Biochemist: The target is a bacterial HTH hxlR-type domain-containing protein.

Target sequence: MSASESDYGDATLCPVAHSTGLVGDRWSILIVRELLMGQSRFQDLQAQTGASSQMLAARLKRLEANGVVERRAYSQRPPRYEYQLTTKGRGLMPVILALRTWGEQWCKPVAGGPATQMFHRTCGTELELSGRCPACMVLVDWPDMRGQPSEAWAEERRRRAADFAEQRKA

Starting binder, 68 residues: DDEIKEAVEELLDKAPSIREFLEKAKKKASDDEDIAEEIDEIADVVEVLEDMLSDELDDIEEEEEENQ

Modelled complex:
Amino acid sequence: MSASESDYGDATLCPVAHSTGLVGDRWSILIVRELLMGQSRFQDLQAQTGASSQMLAARLKRLEANGVVERRAYSQRPPRYEYQLTTKGRGLMPVILALRTWGEQWCKPVAGGPATQMFHRTCGTELELSGRCPACMVLVDWPDMRGQPSEAWAEERRRRAADFAEQRKA
Amino acid sequence: DDEIKEAVEELLDKAPSIREFLEKAKKKASDDEDIAEEIDEIADVVEVLEDMLSDELDDIEEEEEENQ
Repeated sequence: MSASESDYGDATLCPVAHSTGLVGDRWSILIVRELLMGQSRFQDLQAQTGASSQMLAARLKRLEANGVVERRAYSQRPPRYEYQLTTKGRGLMPVILALRTWGEQWCKPVAGGPATQMFHRTCGTELELSGRCPACMVLVDWPDMRGQPSEAWAEERRRRAADFAEQRKA
Repeated sequence: DDEIKEAVEELLDKAPSIREFLEKAKKKASDDEDIAEEIDEIADVVEVLEDMLSDELDDIEEEEEENQ
């Protein structure tokens, strides 16, 4: 066992310690959020997370080494690369949703509806922040949810993409 | 424009061979951790370049499609 690892989790039974050792930083969490939202290109991930290219690359490499993402060639001549969540990585969806719920309740400086609206796939009804469908009277599990950004958050995302594209020109 | 696309394609085509060469060099330097670490850092830069050029090639091809 390497003594140089800062990760206390190698010698513990605690699953939270193991989990945070893999994904317990801001950049890893935001990268997973973006991949769950369907982004796959390096520069799109960079635009939406605000990470430098060096920070993004280091985090993607760590996530890949830990089996959370995969870097895959989607073209062969020449090879071109994108990122996708693995099955292990997709298992982080409930974690992202829990952070969303907590962040909406306790952390946002401005009142308003949720930044991401979630809907019950079965009936189309907007879910409560908890994941409860008020029409079906059940708690909906994440595979049965469909999400979309609110208009305000979608505009913020477009602004981030535009600002990043302008910065690339400079 | 065609010269830029060709250069990007050539760089992407050659990059896997560069990474393979770096891996072989790392194995030869395995008993010097400082040199092996520097080789890994170079390999990481090559991967960043591949990621960025992949996006650039996609953008170039999307512009060509729109202009046809």

How does it sit?

Structural biologist: Binder helix 1 rests against the target's P78–P79 loop. Helix 2 presents acidic side chains to target R41, K61, R71, R80 and R168, while its D51 lies against target F42 and Y83. Every structure here, and every gain, loss or tie, is computed rather than measured.

Biochemist: What do E47→K, E50→G and S54→F do in helix 2?

Structural biologist: Predicted affinity decreases sharply, and the mutant has no reliable pose. E47 and E50 originally pair with target K61 and R71, and S54 hydrogen-bonds to target Y81's backbone. Charge reversal, helix weakening or crowding could each contribute.

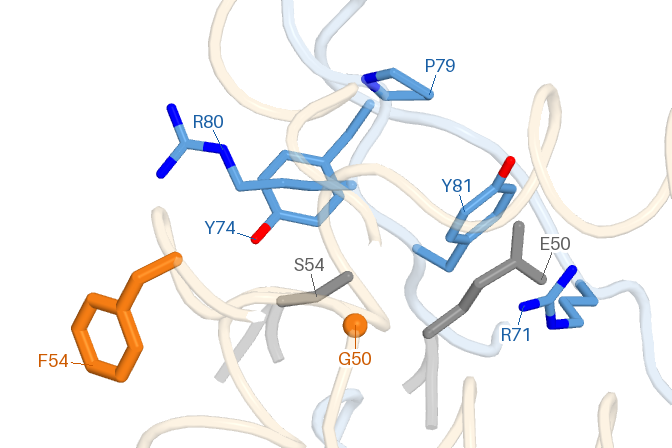
S54→F and E50→G overlaid on the earlier pose near target R71, R80 and Y81, with old side chains gray, new ones orange and target residues blue. These views use one predicted model apiece and draw its polar contacts as dashes; the text goes by what most predictions agree on, which may be fewer bonds.

Biochemist: And D44→I with D55→L?

Structural biologist: The modelled interface deteriorates. Position 44 trades a salt bridge with target K61 for packing on target A58. L55 lies against target Q43 and R168, without aspartate's salt bridge to target R41 or its hydrogen bonds to the nearby backbone. Neither edit can be blamed individually.

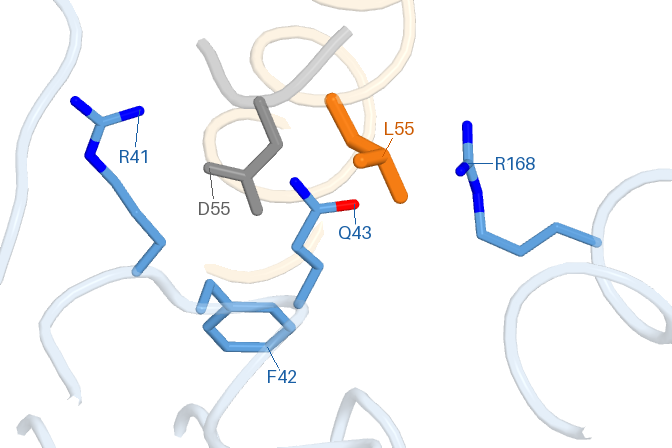
D55→L beside target R41, F42, Q43 and R168.

Biochemist: R19→Y alone, in helix 1?

Structural biologist: The predicted effect is strongly negative, leaving the placement uncertain. Despite sitting near the like-charged target R71, arginine hydrogen-bonds to target Y81, so its reach and donor groups may matter.

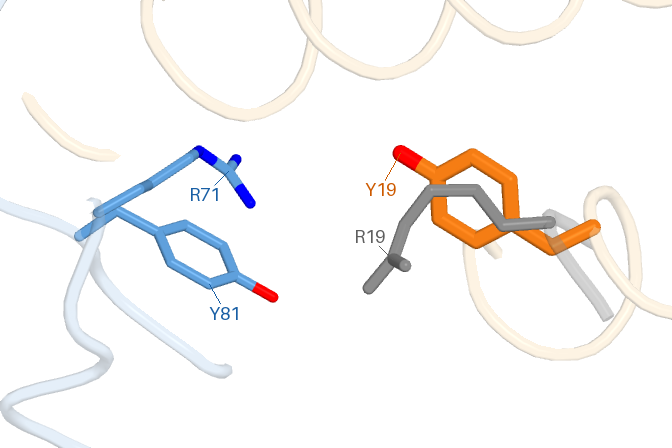
R19→Y with target R71 and Y81.

Biochemist: What about R19→N and D55→L?

Structural biologist: Predicted binding is reduced, with no dependable pose. Asparagine may be too short to reach target Y81, and leucine cannot make D55's polar bonds around target R41.

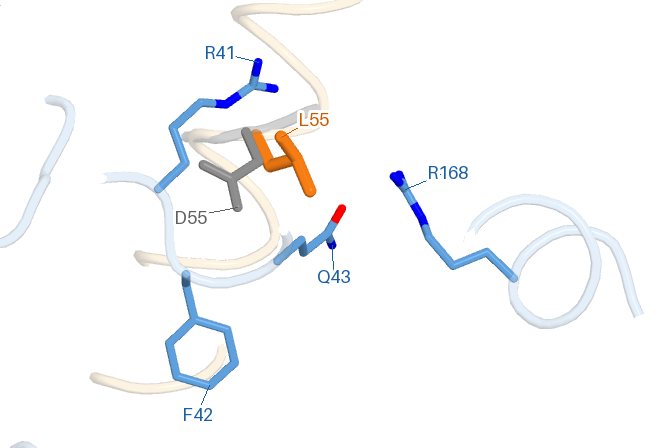
D55→L overlaid on the earlier pose near target R41, Q43 and R168.

Biochemist: P16→Y, E47→Q and D59→Q?

Structural biologist: Predicted affinity decreases, and the binding arrangement is unclear. The mutant enlarges a residue touching target P79 and neutralizes acids paired with target K61, R41 and R168. The starting design remains the incumbent.

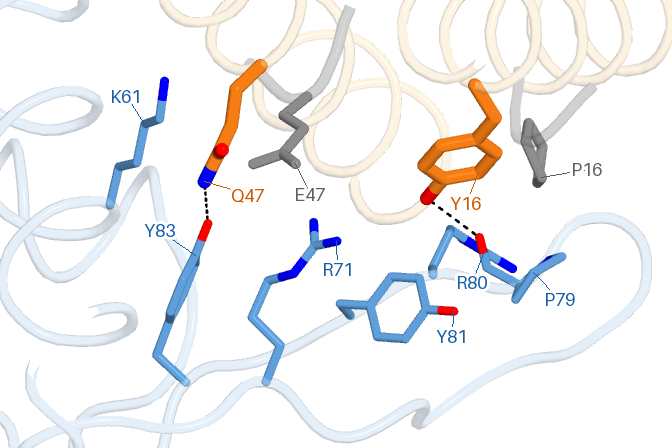
E47→Q and P16→Y near target K61, R71 and P79.

Biochemist: How do D13→E, V45→K and D51→H fare?

Structural biologist: The modelled interface improves, making this the incumbent. The longer E13 settles against target P78, which aspartate only grazes. H51 gives up a salt bridge to target R71 but keeps the packing on target F42 and Y83 and the hydrogen bond to Y83; its ring plausibly suits those aromatics. Position 45 makes no consistent target contact either way. Elsewhere, binder E47 switches its salt bridge from target K61 to R71, and binder D40 picks up K61. No single edit can take the credit.

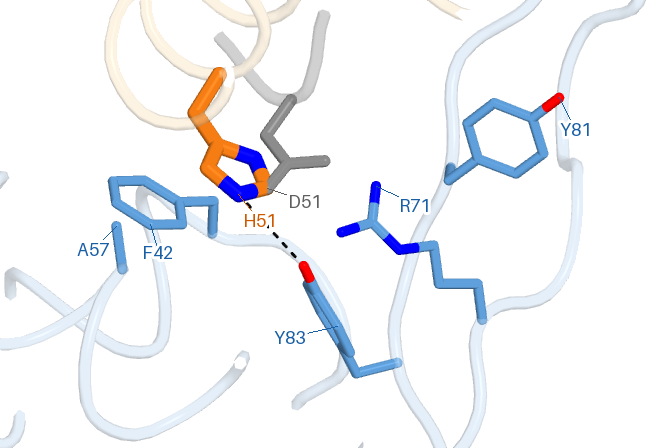
D51→H among target F42, R71, Y81 and Y83.

Biochemist: From there, R19→G, S54→D and E61→L?

Structural biologist: Predicted binding is greatly reduced, without a trustworthy pose. S54 and E61 both meet target R80 in the incumbent, and leucine cannot keep E61's salt bridge. Glycine may also loosen helix 1.

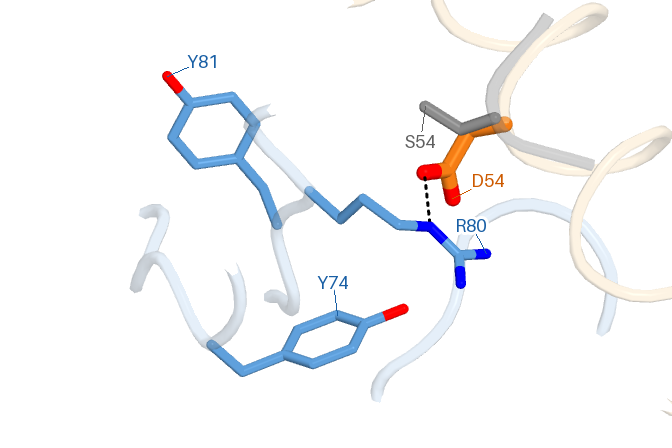
S54→D near target Y74, R80 and Y81.

Biochemist: D59→Q by itself?

Structural biologist: The predicted effect is about neutral, so the incumbent stays. A salt bridge to target R168 gives way to glancing contact with R168 and K169, suggesting that this charge pair is dispensable.

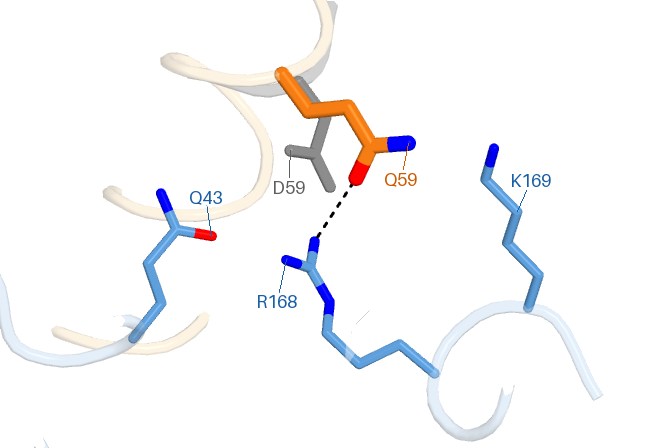
D59→Q near target R168 and K169.

Biochemist: And D44→I by itself?

Structural biologist: Predicted affinity increases substantially, and this mutant becomes the incumbent. Isoleucine abandons the salt bridge with target K61 and packs on target A58, whose methyl group probably prefers a nonpolar neighbor. Binder E23 now pairs with K61, while binder P16 and R19 gain packing on target Y81 and R71, respectively. This edit was in an earlier losing mutant, but with D55→L and in a different background.

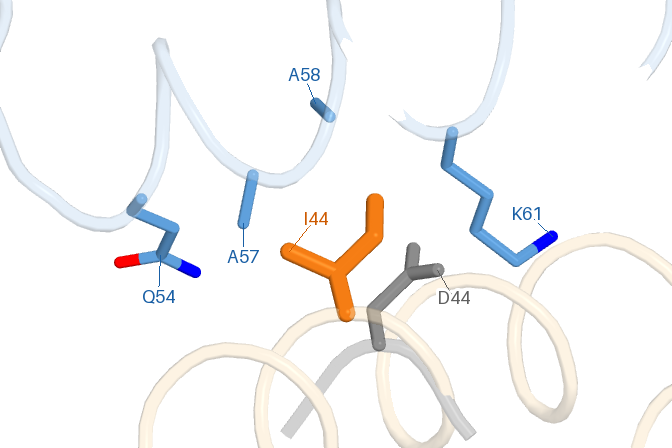
D44→I facing target A57, A58 and K61.

Biochemist: D40→N, one turn away?

Structural biologist: Predicted binding is essentially unchanged, and D40 stays. Asparagine only brushes target K61, where aspartate forms a salt bridge. Perhaps binder E23 provides enough countercharge.

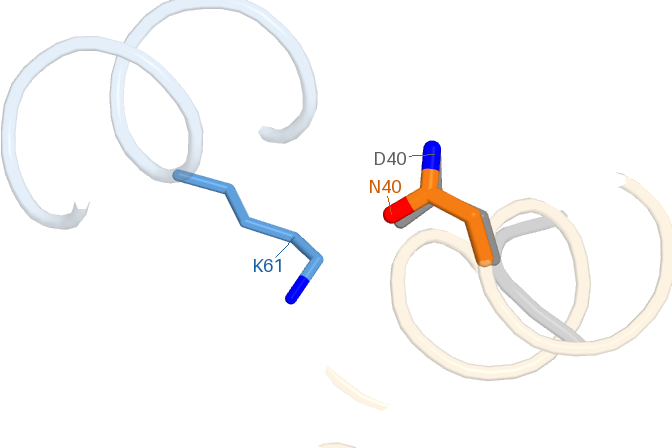
D40→N beside target K61.

Biochemist: What happens with E13→H, L57→K and D58→S?

Structural biologist: The modelled interface deteriorates severely, and no pose is convincing. In the incumbent, E13 and L57 lie against target P78, L57 also touches target R80, and D58 bonds to target Y74 and R80. Adding a positive charge near R80 while removing a negative one is plausibly costly, though the edits are not separated.

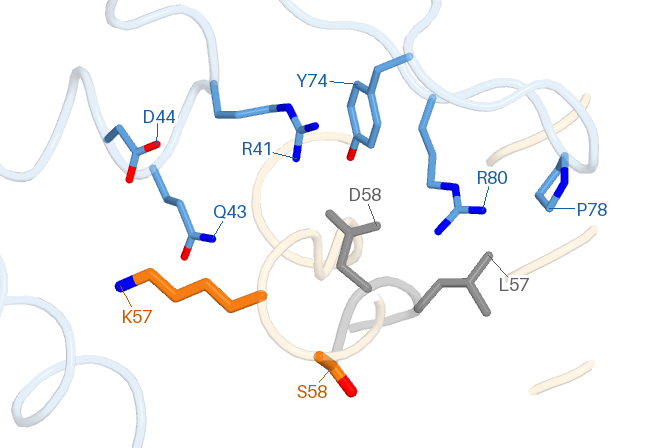
D58→S and L57→K overlaid on the earlier pose near target Y74, P78 and R80.

Biochemist: E61→D?

Structural biologist: The predicted effect is negligible, so glutamate stays. The shorter acid still forms the salt bridge with target R80.

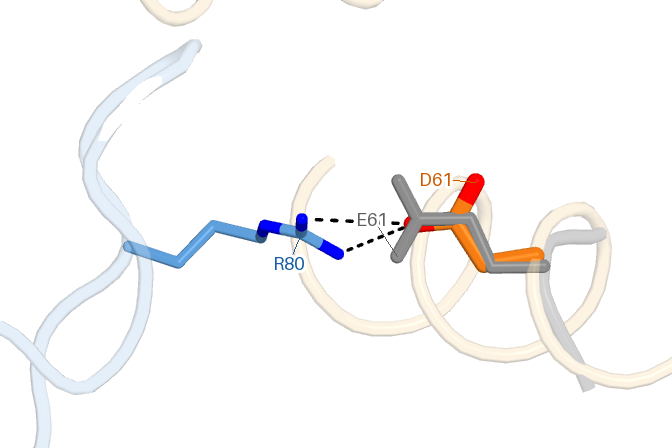
E61→D beside target R80.

Biochemist: L12→M, H51→M and D55→S?

Structural biologist: Predicted affinity decreases. M12 keeps target P78 but loses R80. M51 still packs on target F42 and Y83, without histidine's hydrogen bond to Y83. S55 touches target Q43, as D55 does. The losses at 12 and 51 are plausible causes.

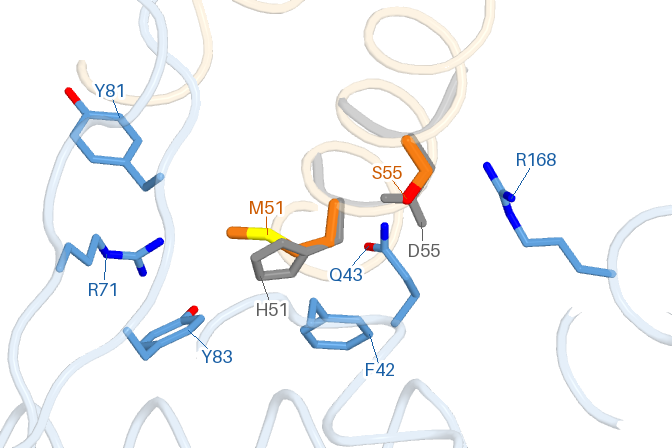
H51→M and D55→S near target F42, Q43 and Y83.

Biochemist: What about E47→I with D55→L?

Structural biologist: The predicted effect is positive, and both edits enter the incumbent. I47 gives up a salt bridge with target R71, escapes the like charge of target E64, and packs on target A57 and K61. L55 keeps target Q43 and adds R168. D55 already lacks its original bonds around target R41 in this background, so replacing it may cost less than before. The gain belongs to the pair.

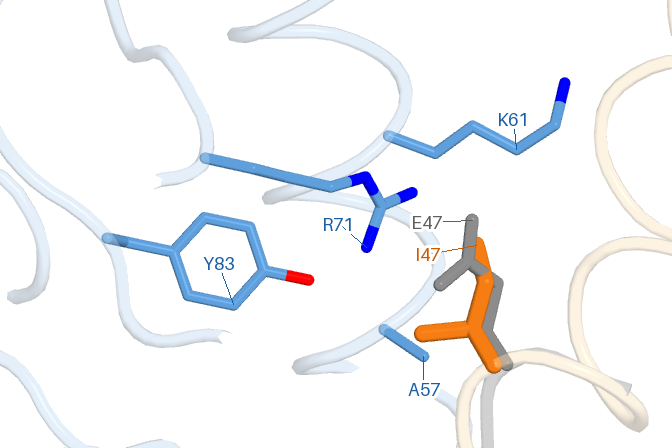
E47→I near target A57, K61 and R71.

Biochemist: Then I44→M?

Structural biologist: Predicted binding is reduced. Both side chains pack on target A58, so the contacts don't explain it. Isoleucine's compact, branched shape may fit better.

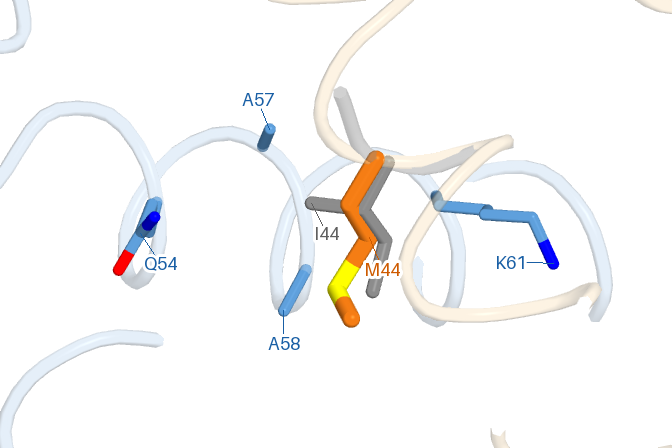
I44→M facing target A57, A58 and K61.

Biochemist: L12→F, E50→R and E61→A?

Structural biologist: Predicted affinity decreases steeply. Positions 12 and 61 both lose target R80. Where E50 only skims the target, R50 packs on its Y81 and hydrogen-bonds to its P79 backbone. But binder P16, R19 and H51 lose packing on target Y81, R71 and Y83, respectively, so the new contacts may come at their neighbors' expense.

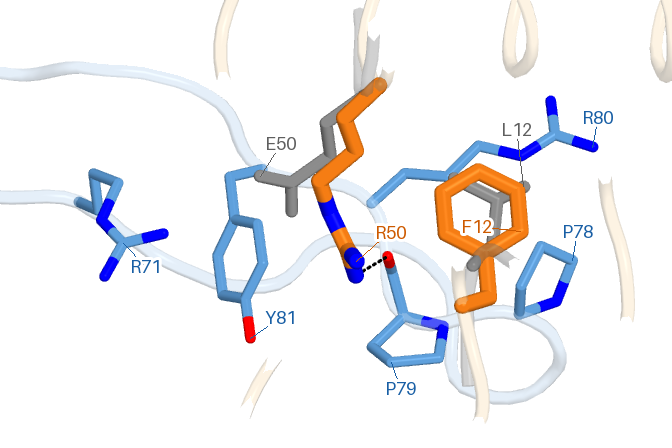
L12→F and E50→R around target P78, P79, R80 and Y81.

Biochemist: P16→I with A43→I?

Structural biologist: The modelled interface holds about level, and the incumbent stays. Position 16 shifts from target Y81 to P79, and I43 packs on target K61, which alanine hardly reaches. Binder D58 gains a salt bridge with target R41, but binder E23 loses K61 and other packing slips. These shifts may cancel.

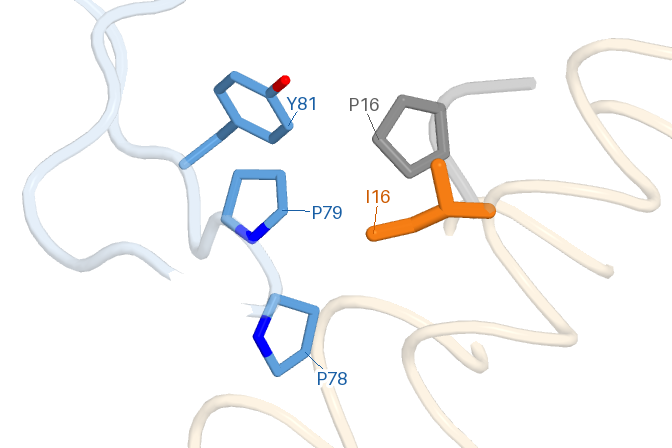
P16→I near target P78, P79 and Y81.

Biochemist: And P16→I with D40→N?

Structural biologist: Predicted binding is again roughly unchanged, and neither edit is kept. I16 touches target P79 instead of Y81, N40 replaces the salt bridge to target K61 with a hydrogen bond, and binder E23 switches from K61 to target R71. The charge network seems adaptable.

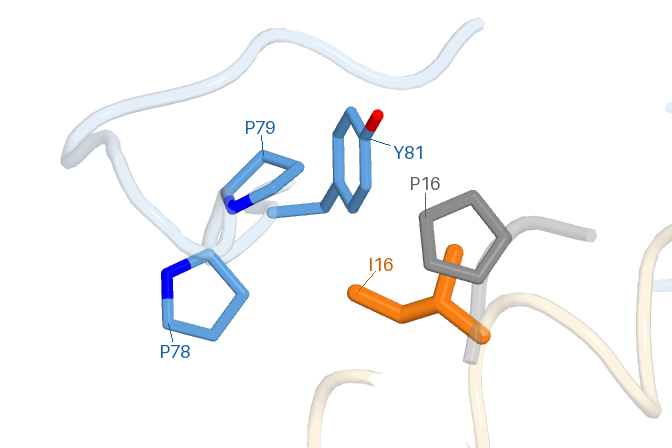
P16→I beside target P79 and Y81.

Biochemist: Which design is best overall?

Structural biologist: The one carrying D13→E, D44→I, V45→K, E47→I, D51→H and D55→L. Its predicted binding is greatly improved over the start, and its interface is modelled with confidence.

Final sequence: DDEIKEAVEELLEKAPSIREFLEKAKKKASDDEDIAEEIDEIAIKVIVLEHMLSLELDDIEEEEEENQ

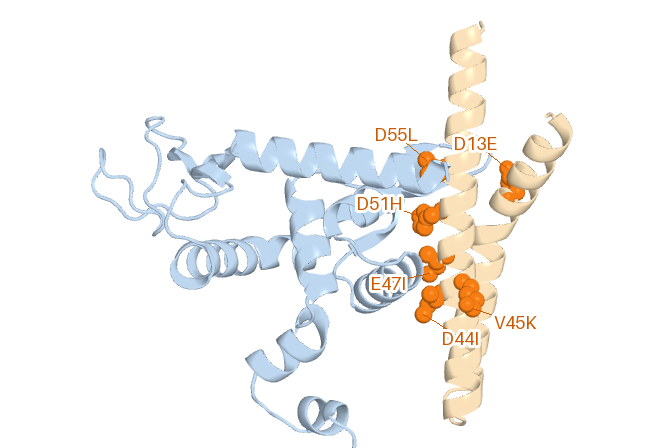
The final complex, with the target pale blue, the binder pale orange and side chains that differ from the start as orange spheres.

Biochemist: So what does this target want?

Structural biologist: The predictions favor nonpolar packing on target A57 and A58. The clearest case is isoleucine at binder position 44, where it beats aspartate and methionine. I47 and L55 help as a pair, although L55 also appears in losing mutants. Position 51 seems to suit histidine, which packs on target F42 and Y83 while keeping a hydrogen bond.

Around target P78 and R80, the predictions favor retaining binder L12 and L57 for packing, a small residue at 54, and acids at 58 and 61, though that evidence comes mostly from combined edits. Either acid serves at 61, while the charges at 40 and 59 appear optional.

Avoid replacing binder R19 with tyrosine; every mutant altering that arginine fares worse. Above all, be wary of stripping away the binder's contacts with target R80, a change shared by several of the largest predicted losses.